The target is lipoate--protein ligase from a Desulfurococcaceae archaeon.

Target sequence: MAHGYSRGENLKTYSVTLRFTKTVKLDVVFTESCAIEDVQISGDFFVYPEEALEVLENMLKGCSTTKCVEEAFSSIRKATILGFDLDSLRNKVVEALSTCSSHLPG

Starting nanobody, numbered sequentially along its chain: EVQLLESGGGLVQPGGSLRLSCAASGRTSSIQSVGWFRQAPGKGREFVATIVLLFGVTYYGDSVKGRFTISRDNSKNTAYLQMNSLRAEDTAVYYCAANTRGYRGIDDPESYNYWGQGTQVTVSS

Backbone model:
Amino acid sequence: MAHGYSRGENLKTYSVTLRFTKTVKLDVVFTESCAIEDVQISGDFFVYPEEALEVLENMLKGCSTTKCVEEAFSSIRKATILGFDLDSLRNKVVEALSTCSSHLPG
Amino acid sequence: EVQLLESGGGLVQPGGSLRLSCAASGRTSSIQSVGWFRQAPGKGREFVATIVLLFGVTYYGDSVKGRFTISRDNSKNTAYLQMNSLRAEDTAVYYCAANTRGYRGIDDPESYNYWGQGTQVTVSS
Repeated sequence: MAHGYSRGENLKTYSVTLRFTKTVKLDVVFTESCAIEDVQISGDFFVYPEEALEVLENMLKGCSTTKCVEEAFSSIRKATILGFDLDSLRNKVVEALSTCSSHLPG
Repeated sequence: EVQLLESGGGLVQPGGSLRLSCAASGRTSSIQSVGWFRQAPGKGREFVATIVLLFGVTYYGDSVKGRFTISRDNSKNTAYLQMNSLRAEDTAVYYCAANTRGYRGIDDPESYNYWGQGTQVTVSS
């Protein structure tokens, strides 16, 4: 499900389907320097307050380090989430970032 | 459509305390975070502190951690920066900033799309 990272593209796309209690799709778009340009978390789950995922997605934009990703996930740690595990999702975003970075030229 | 107004700056002795306020008006419901940055003469803007409003999670610059505290009064659209144990190197213009869109990182000025005019803090004997 993950899309390839290739030299010459302006943006790289990483897509994965995660199987928790419910199915969750994580789509991450990276710049050529492997900063997160966009992220979409979709699927059949419940999040309260509903703004929490919006905040998470907005805070992830621009991240190019694990520290930045951890800050974003920490900012919503008090949200109620049913249907996926927040720590597991964070780990997948970190994995996507590391995968993108390992394919940088040089 | 978001306006920020800082207050509380002034002259204070080393070791003293000062509390800055940042009052927000306009479309304040769109604000995701409020932060403080400072700029000394001849230097770029330095990150001081940010509070992410949904749950009140705070972040601090290394040079102020343990001395400064950022907080928010949810009922007044106002963020505060309590500055204790002030030092000469804290002398700067302090700017309040707000984020209503995506981040480049909590400590990056480019993450913040609204800015106040600044308030002067001078720490001098």

All the structures and binding effects described here come from computation, and none has been measured.

Is the Leu54Phe candidate predicted to bind less well than the starting design? The binder's Leu54, in CDR2, rests against the target's Pro49, Glu51 and Ala52. Yes, it is predicted to bind less well. The model cannot place this candidate reliably, so we can only suspect that a rigid ring fits poorly where the branched leucine sits.

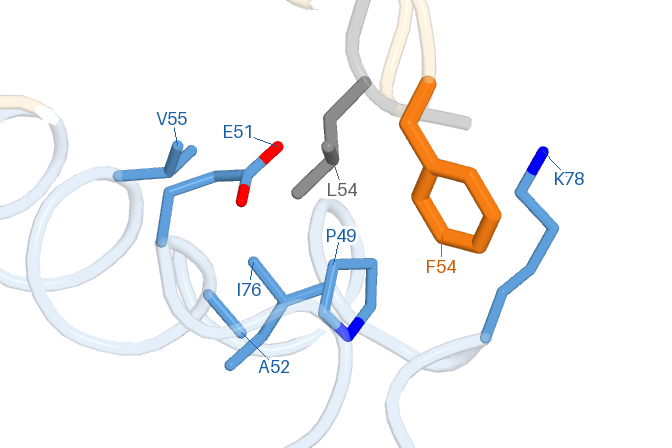
Leu54Phe beside target Pro49, Glu51 and Ala52, with the old side chain in gray, the new one in orange and target residues in blue. Throughout, dashed lines are the polar contacts of just the one model drawn; a bond that most other predictions lack is treated as absent in the text.

Is Phe55Trp + Tyr103Met worth making? Phe55 in CDR2 lies among the target's Pro49, Ile76, Lys78 and Ala79, while Tyr103 in CDR3 meets target Met59. Probably not; binding is predicted to fall. No dependable structure emerges, and either swap could be responsible.

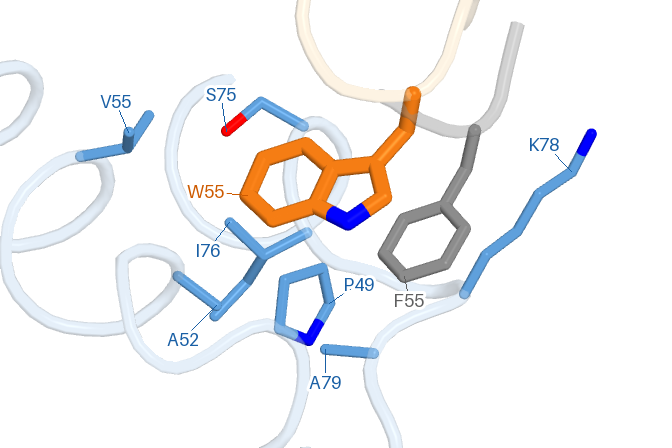
Phe55Trp among target Pro49, Ile76, Lys78 and Ala79.

Is Tyr103Arg + Arg104Lys predicted to be the better binder? In CDR3, Tyr103 leans on target Met59, and Arg104 only grazes target Lys61 and Gly62. No, it is predicted to be worse. Its placement is uncertain, though a charged arginine may be a poor partner for that nonpolar methionine.

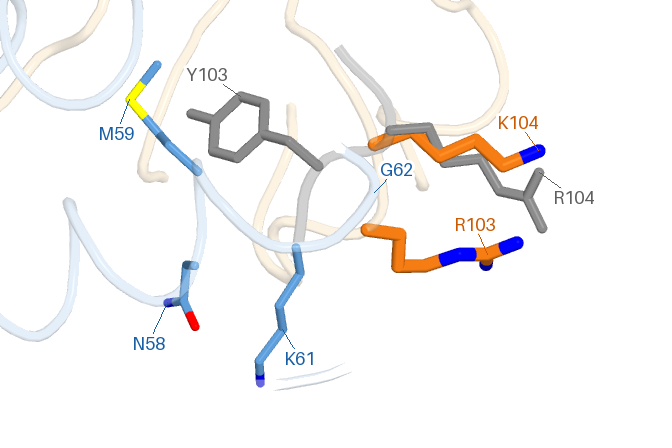
Tyr103Arg + Arg104Lys laid onto the earlier design's pose, near target Met59, Lys61 and Gly62.

Is Phe55Trp + Arg104Ser expected to weaken binding? It alters the ring lying between target Pro49 and Ile76, along with the arginine that skims target Lys61 and Gly62. Yes, weaker binding is predicted, and the starting design remains the current lead. With no trustworthy structure, tryptophan's bulk is a suspect because both candidates carrying it lose, but neither tests it alone.

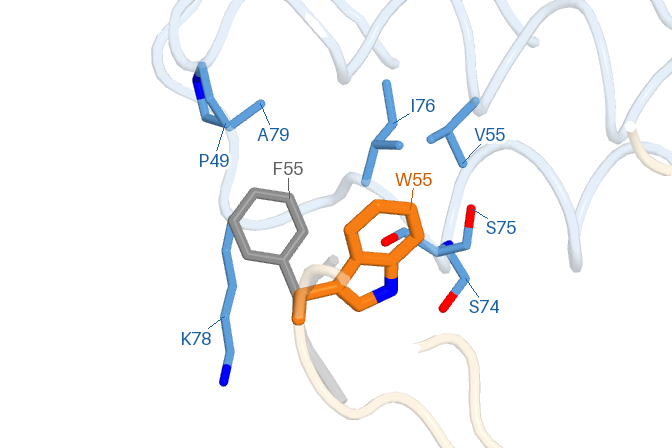
Phe55Trp laid onto the earlier design's pose, near target Pro49, Ile76 and Lys78.

What about Tyr103His by itself, replacing the ring that rests on target Met59? Is that worthwhile? Probably, yes. A gain in binding is predicted, and this becomes the current lead. His103 contacts the target's Met59 and Cys68 and hydrogen-bonds to Glu71 and the backbone of Met59. Its own backbone bonds with those of target Lys61 and Cys63, and the binder's Arg104 settles against target Gly62. Histidine's compact ring can both donate and accept hydrogen bonds, which likely lets the loop seat more closely.

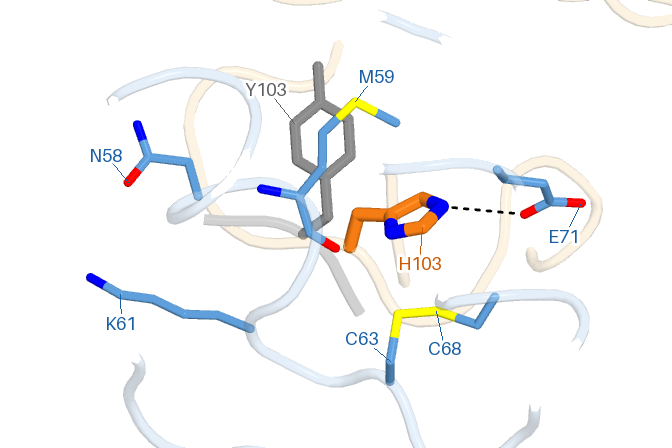
Tyr103His with target Met59, Lys61, Cys63, Cys68 and Glu71.

Is Tyr59Gln + Gly105Ser predicted to bind less well than the current lead? The binder's Tyr59, in CDR2, lies against target Glu71 and hydrogen-bonds to its backbone, while Gly105 in CDR3 brushes target Cys68 and Glu71. Yes, it is predicted to bind far less well. The model finds no convincing arrangement; losing the ring or crowding the glycine's spot could each be the cause.

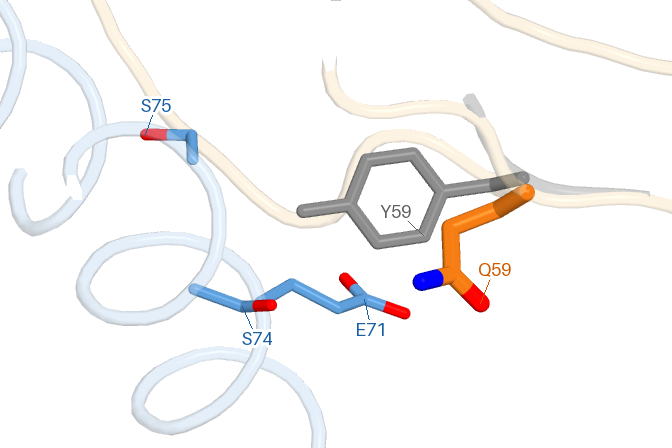
Tyr59Gln laid onto the earlier design's pose, near target Glu71, Ser74 and Ser75.

Would Phe55Glu pay off? Recall that this phenylalanine touches the target's Pro49, Ile76, Lys78 and Ala79. Probably not; binding is predicted to fall sharply. The new contacts are uncertain, but the patch is largely nonpolar despite its lysine, and burying a carboxylate there would likely be costly.

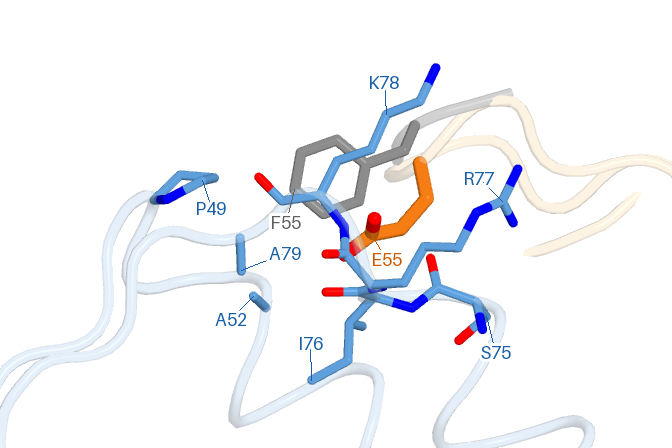
Phe55Glu laid onto the earlier design's pose, among target Pro49, Ile76, Lys78 and Ala79.

Is His103Val expected to make a better binder? The histidine ties CDR3 to the target's Met59, Lys61, Cys63, Cys68 and Glu71. No, it is predicted to be far worse, and it cannot be positioned with confidence. Valine's side chain forms no hydrogen bonds, which suggests that being smaller than tyrosine is not enough.

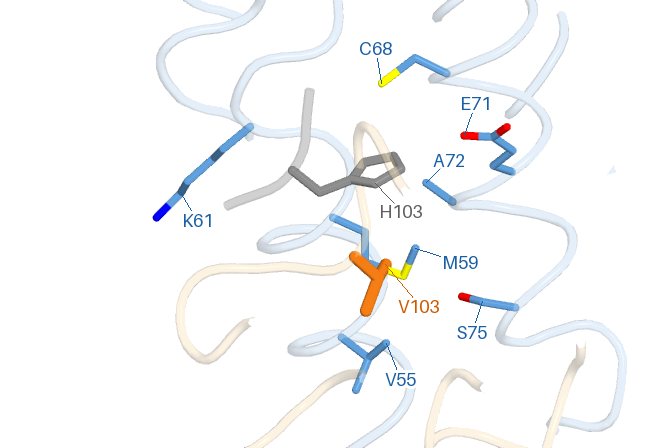
His103Val laid onto the earlier design's pose, near target Met59, Cys68 and Glu71.

Is Gly102Ser predicted to cost us binding? This CDR3 glycine makes only glancing contact with target Asn58 and Lys61. Yes, the predicted loss is large. Such faint contacts do not explain it, and no reliable structure is available. Perhaps the loop needs a backbone shape that glycine adopts easily in order to present His103.

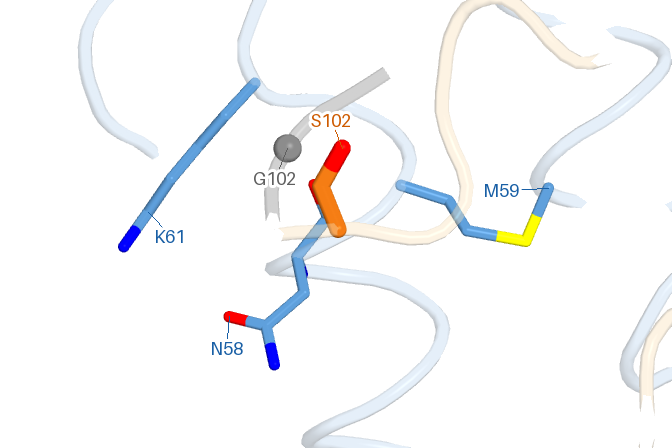
Gly102Ser laid onto the earlier design's pose, near target Asn58, Met59 and Lys61.

Is Tyr59Phe + Arg104Thr worth a try? The binder's Tyr59 touches target Glu71 and bonds to its backbone, and Arg104 rests on target Gly62. Probably, yes. A large gain is predicted, and both swaps join His103 in the current lead. Phe59 still lies against Glu71, without the hydrogen bond, and Thr104 still meets Gly62. The tyrosine hydroxyl therefore seems dispensable, but these contacts neither explain the gain nor tell us which swap supplies it.

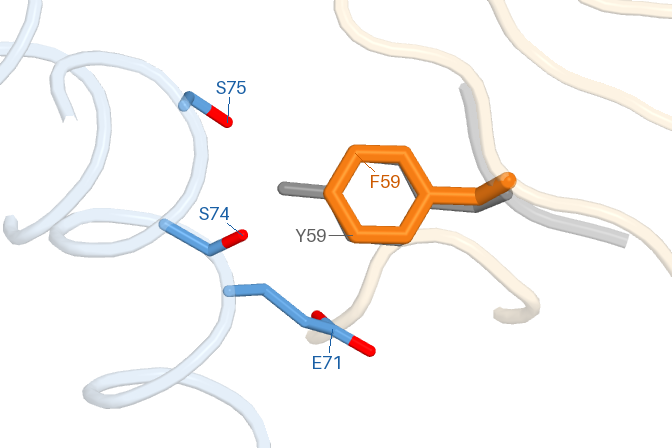
Tyr59Phe beside target Glu71, Ser74 and Ser75.

Is Arg101Gly predicted to bind better? This CDR3 arginine just reaches target Asn58. Yes, it is predicted to be better, and Gly101 is carried forward in the current lead. The glycine only skims target Asn58 and Met59, so direct contact offers little explanation. Shedding a long, charged side chain may let the loop settle more comfortably.

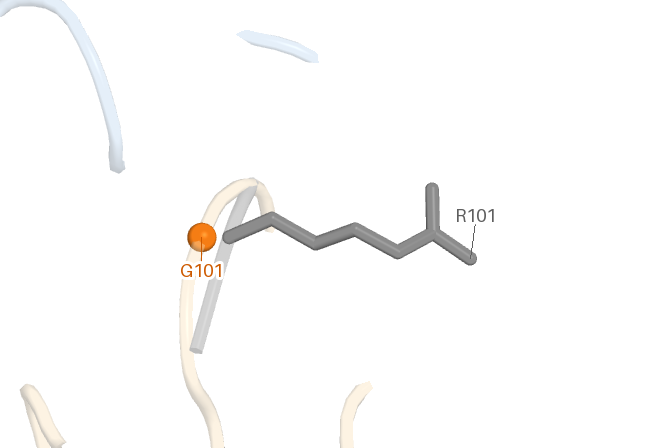
Arg101Gly, with no target residue close enough to be drawn.

Is going back with His103Tyr now expected to weaken binding? His103 still holds its hydrogen bonds to the target's Met59, Lys61, Cys63 and Glu71. Yes, much weaker binding is predicted. Tyrosine makes only backbone-to-backbone bonds, with target Lys61 and Gly62, and the contacts with Met59, Cys63, Cys68 and Glu71 are gone. The larger ring apparently cannot occupy histidine's niche.

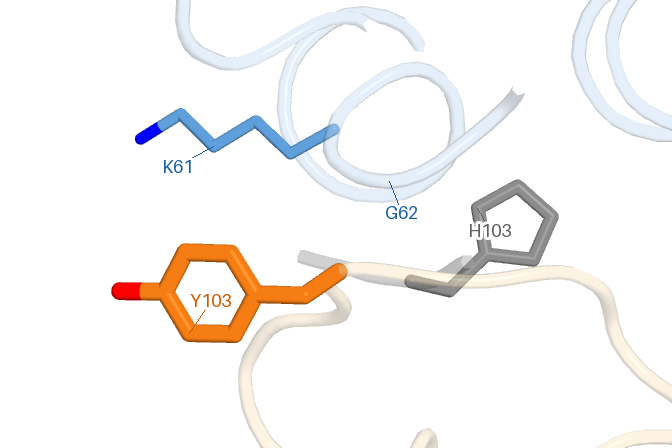
His103Tyr near target Lys61 and Gly62, with the old binder laid onto the new pose.

Should we make Leu54Ala + Gly105Leu? In the current lead, Leu54 sits against the target's helical Glu51, Ala52 and Val55, and Gly105 lightly touches target Cys68 and Glu71. Probably not; a steep drop in binding is predicted. The model yields no settled complex. One swap removes nonpolar surface and the other adds bulk where room may be scarce, so either could do the damage.

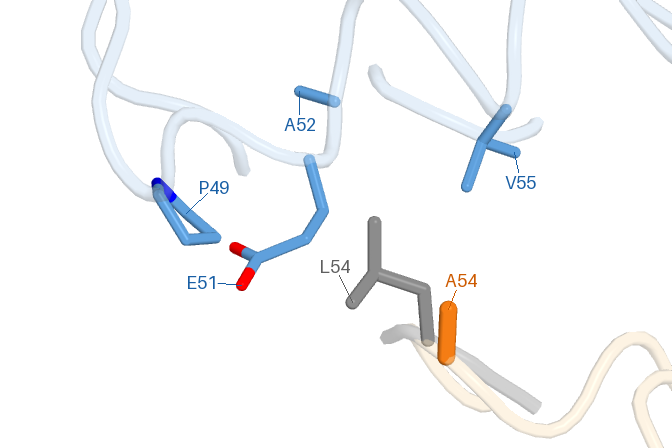
Leu54Ala beside target Pro49, Glu51, Ala52 and Val55.

Is Phe55Met predicted to be the better binder? Phe55 now contacts the target's Pro49, Ala52, Ile76, Lys78 and Ala79. No, it is predicted to be comparable, and Phe55 stays. Methionine keeps those partners except Ala52, while the binder's Leu54 picks up target Pro49 and its Phe59 picks up target Ser74. This patch seems to need a nonpolar side chain of suitable size, aromatic or otherwise.

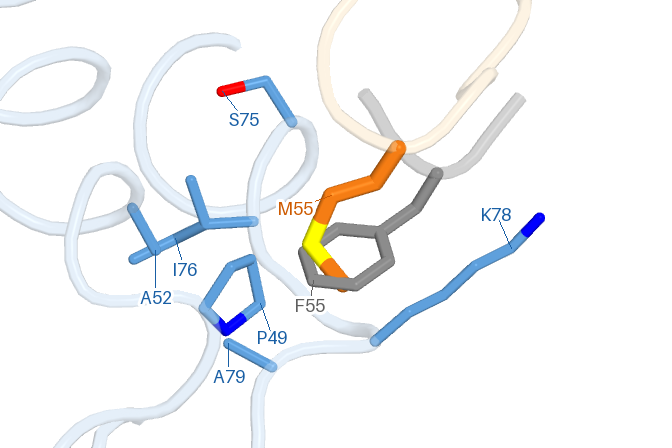
Phe55Met among target Pro49, Ala52, Ile76, Lys78 and Ala79.

Is Thr104Arg expected to bind less well than the current lead? Thr104 at this point only brushes target Gly62 and Cys68. Yes, it is predicted to bind far less well. Arginine grazes those residues and target Lys61, but the neighboring His103 loses its contact with Cys68 and its hydrogen bond to target Glu71. This single reversal shows that threonine matters in its own right, probably by helping the histidine stay seated.

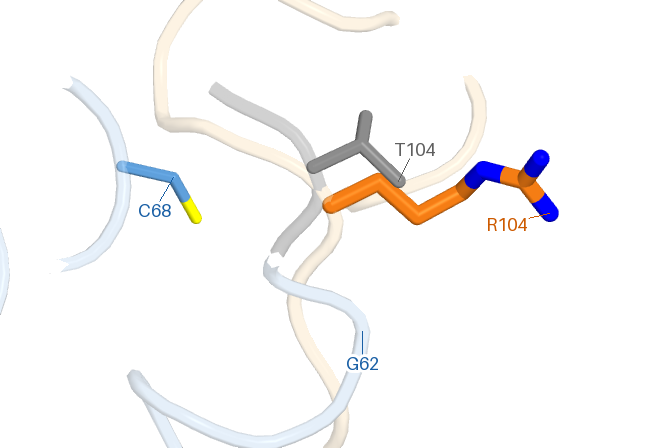
Thr104Arg beside target Gly62 and Cys68.

Is there anything to gain from Val57Ala? This CDR2 valine lies against target Ser75 and Arg77. Probably not; binding is predicted to fall a long way. Alanine scarcely reaches Ser75, and a new backbone hydrogen bond between binder Gly102 and target Asn58 does not compensate. Valine's branches likely fill space that a lone methyl group leaves empty.

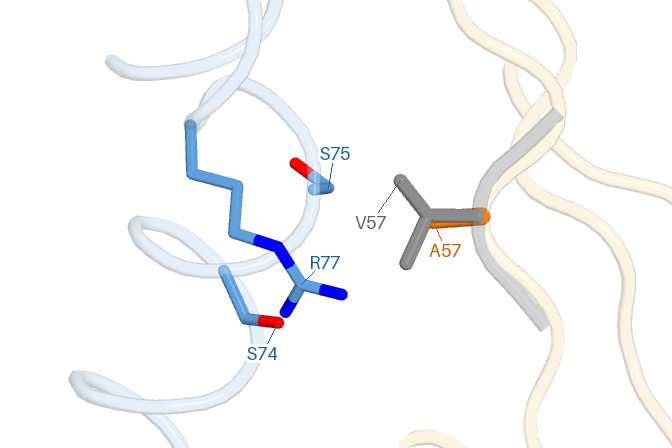
Val57Ala beside target Ser74, Ser75 and Arg77.

Is Thr104Phe expected to improve binding, given threonine's light touch on target Gly62 and Cys68? No, it is predicted to be much worse. Phe104 takes up contact with target Met59 and forms a backbone bond with target Asn58. His103 loses its hold on Met59 and shifts toward target Lys61 and Gly62, while the binder's Phe55 loses target Ala52. The new ring appears to displace the histidine from its partner.

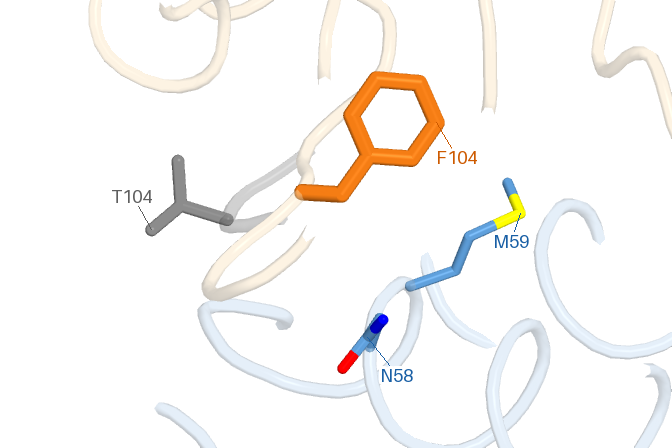
Thr104Phe near target Asn58 and Met59, with the old binder laid onto the new pose.

Is Phe59His + Thr104Glu worth making? The binder's Phe59 rests on target Glu71, and Thr104 lies at the edge of target Gly62 and Cys68. Probably not; a large loss is predicted. His59 hardly meets Glu71, Glu104 makes the same faint contacts as threonine, and binder Phe55 again loses target Ala52. Poorer packing at position 59 or an added negative charge in the vicinity of Glu71 might be responsible, but we cannot separate them.

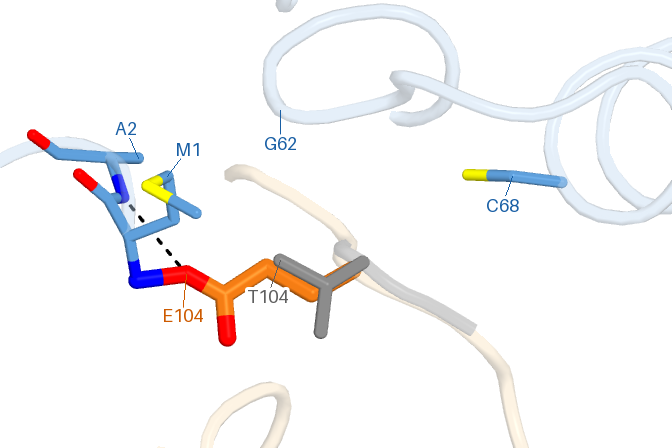
Thr104Glu with target Met1, Ala2, Gly62 and Cys68.

The best design overall carries Tyr59Phe + Arg101Gly + Tyr103His + Arg104Thr and is predicted to bind far better than the starting nanobody, with a confidently modelled interface.

Its sequence: EVQLLESGGGLVQPGGSLRLSCAASGRTSSIQSVGWFRQAPGKGREFVATIVLLFGVTFYGDSVKGRFTISRDNSKNTAYLQMNSLRAEDTAVYYCAANTGGHTGIDDPESYNYWGQGTQVTVSS

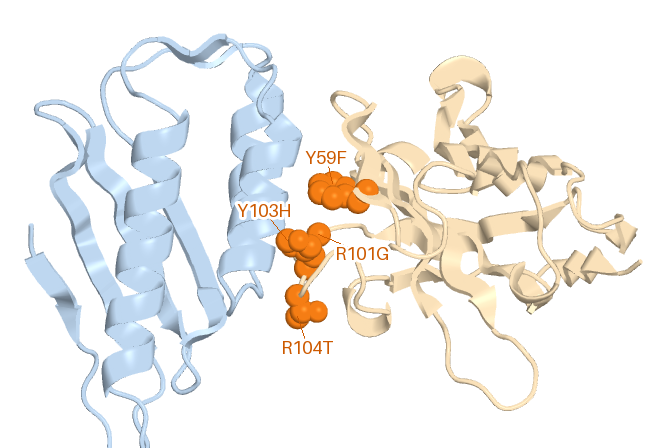
The whole final complex, with the target in pale blue, the binder in pale orange and the side chains that differ from the start as orange spheres.

So what does this target want from a binder? In CDR2, the predictions favor nonpolar side chains of well-matched size. That means leucine at 54 against target Glu51, Ala52 and Val55, and phenylalanine or methionine at 55 in the patch around target Pro49 and Ile76. It also means valine at 57 against target Ser75 and Arg77, with phenylalanine at 59 serving well against target Glu71.

In CDR3, they favor histidine at 103, hydrogen-bonded to target Glu71 and the backbone of target Met59, with glycines at 101 and 102 and threonine at 104. Those neighbors touch little, yet they matter, probably by shaping the loop. The final model also has hydrogen bonds from binder Gln32 to target Asn58 and from the backbone of binder Ile106 to target Glu71, plus a salt bridge from binder Asp107 to target Lys67, though no candidate tests these.

The predictions argue against a negative charge at binder position 55, phenylalanine at 54, trimming 57, replacing Gly102 or His103, and bulky side chains at 104. Tryptophan at 55, glutamine or histidine at 59, and a side chain at 105 also look unfavorable, with less certainty because each appears only alongside another swap.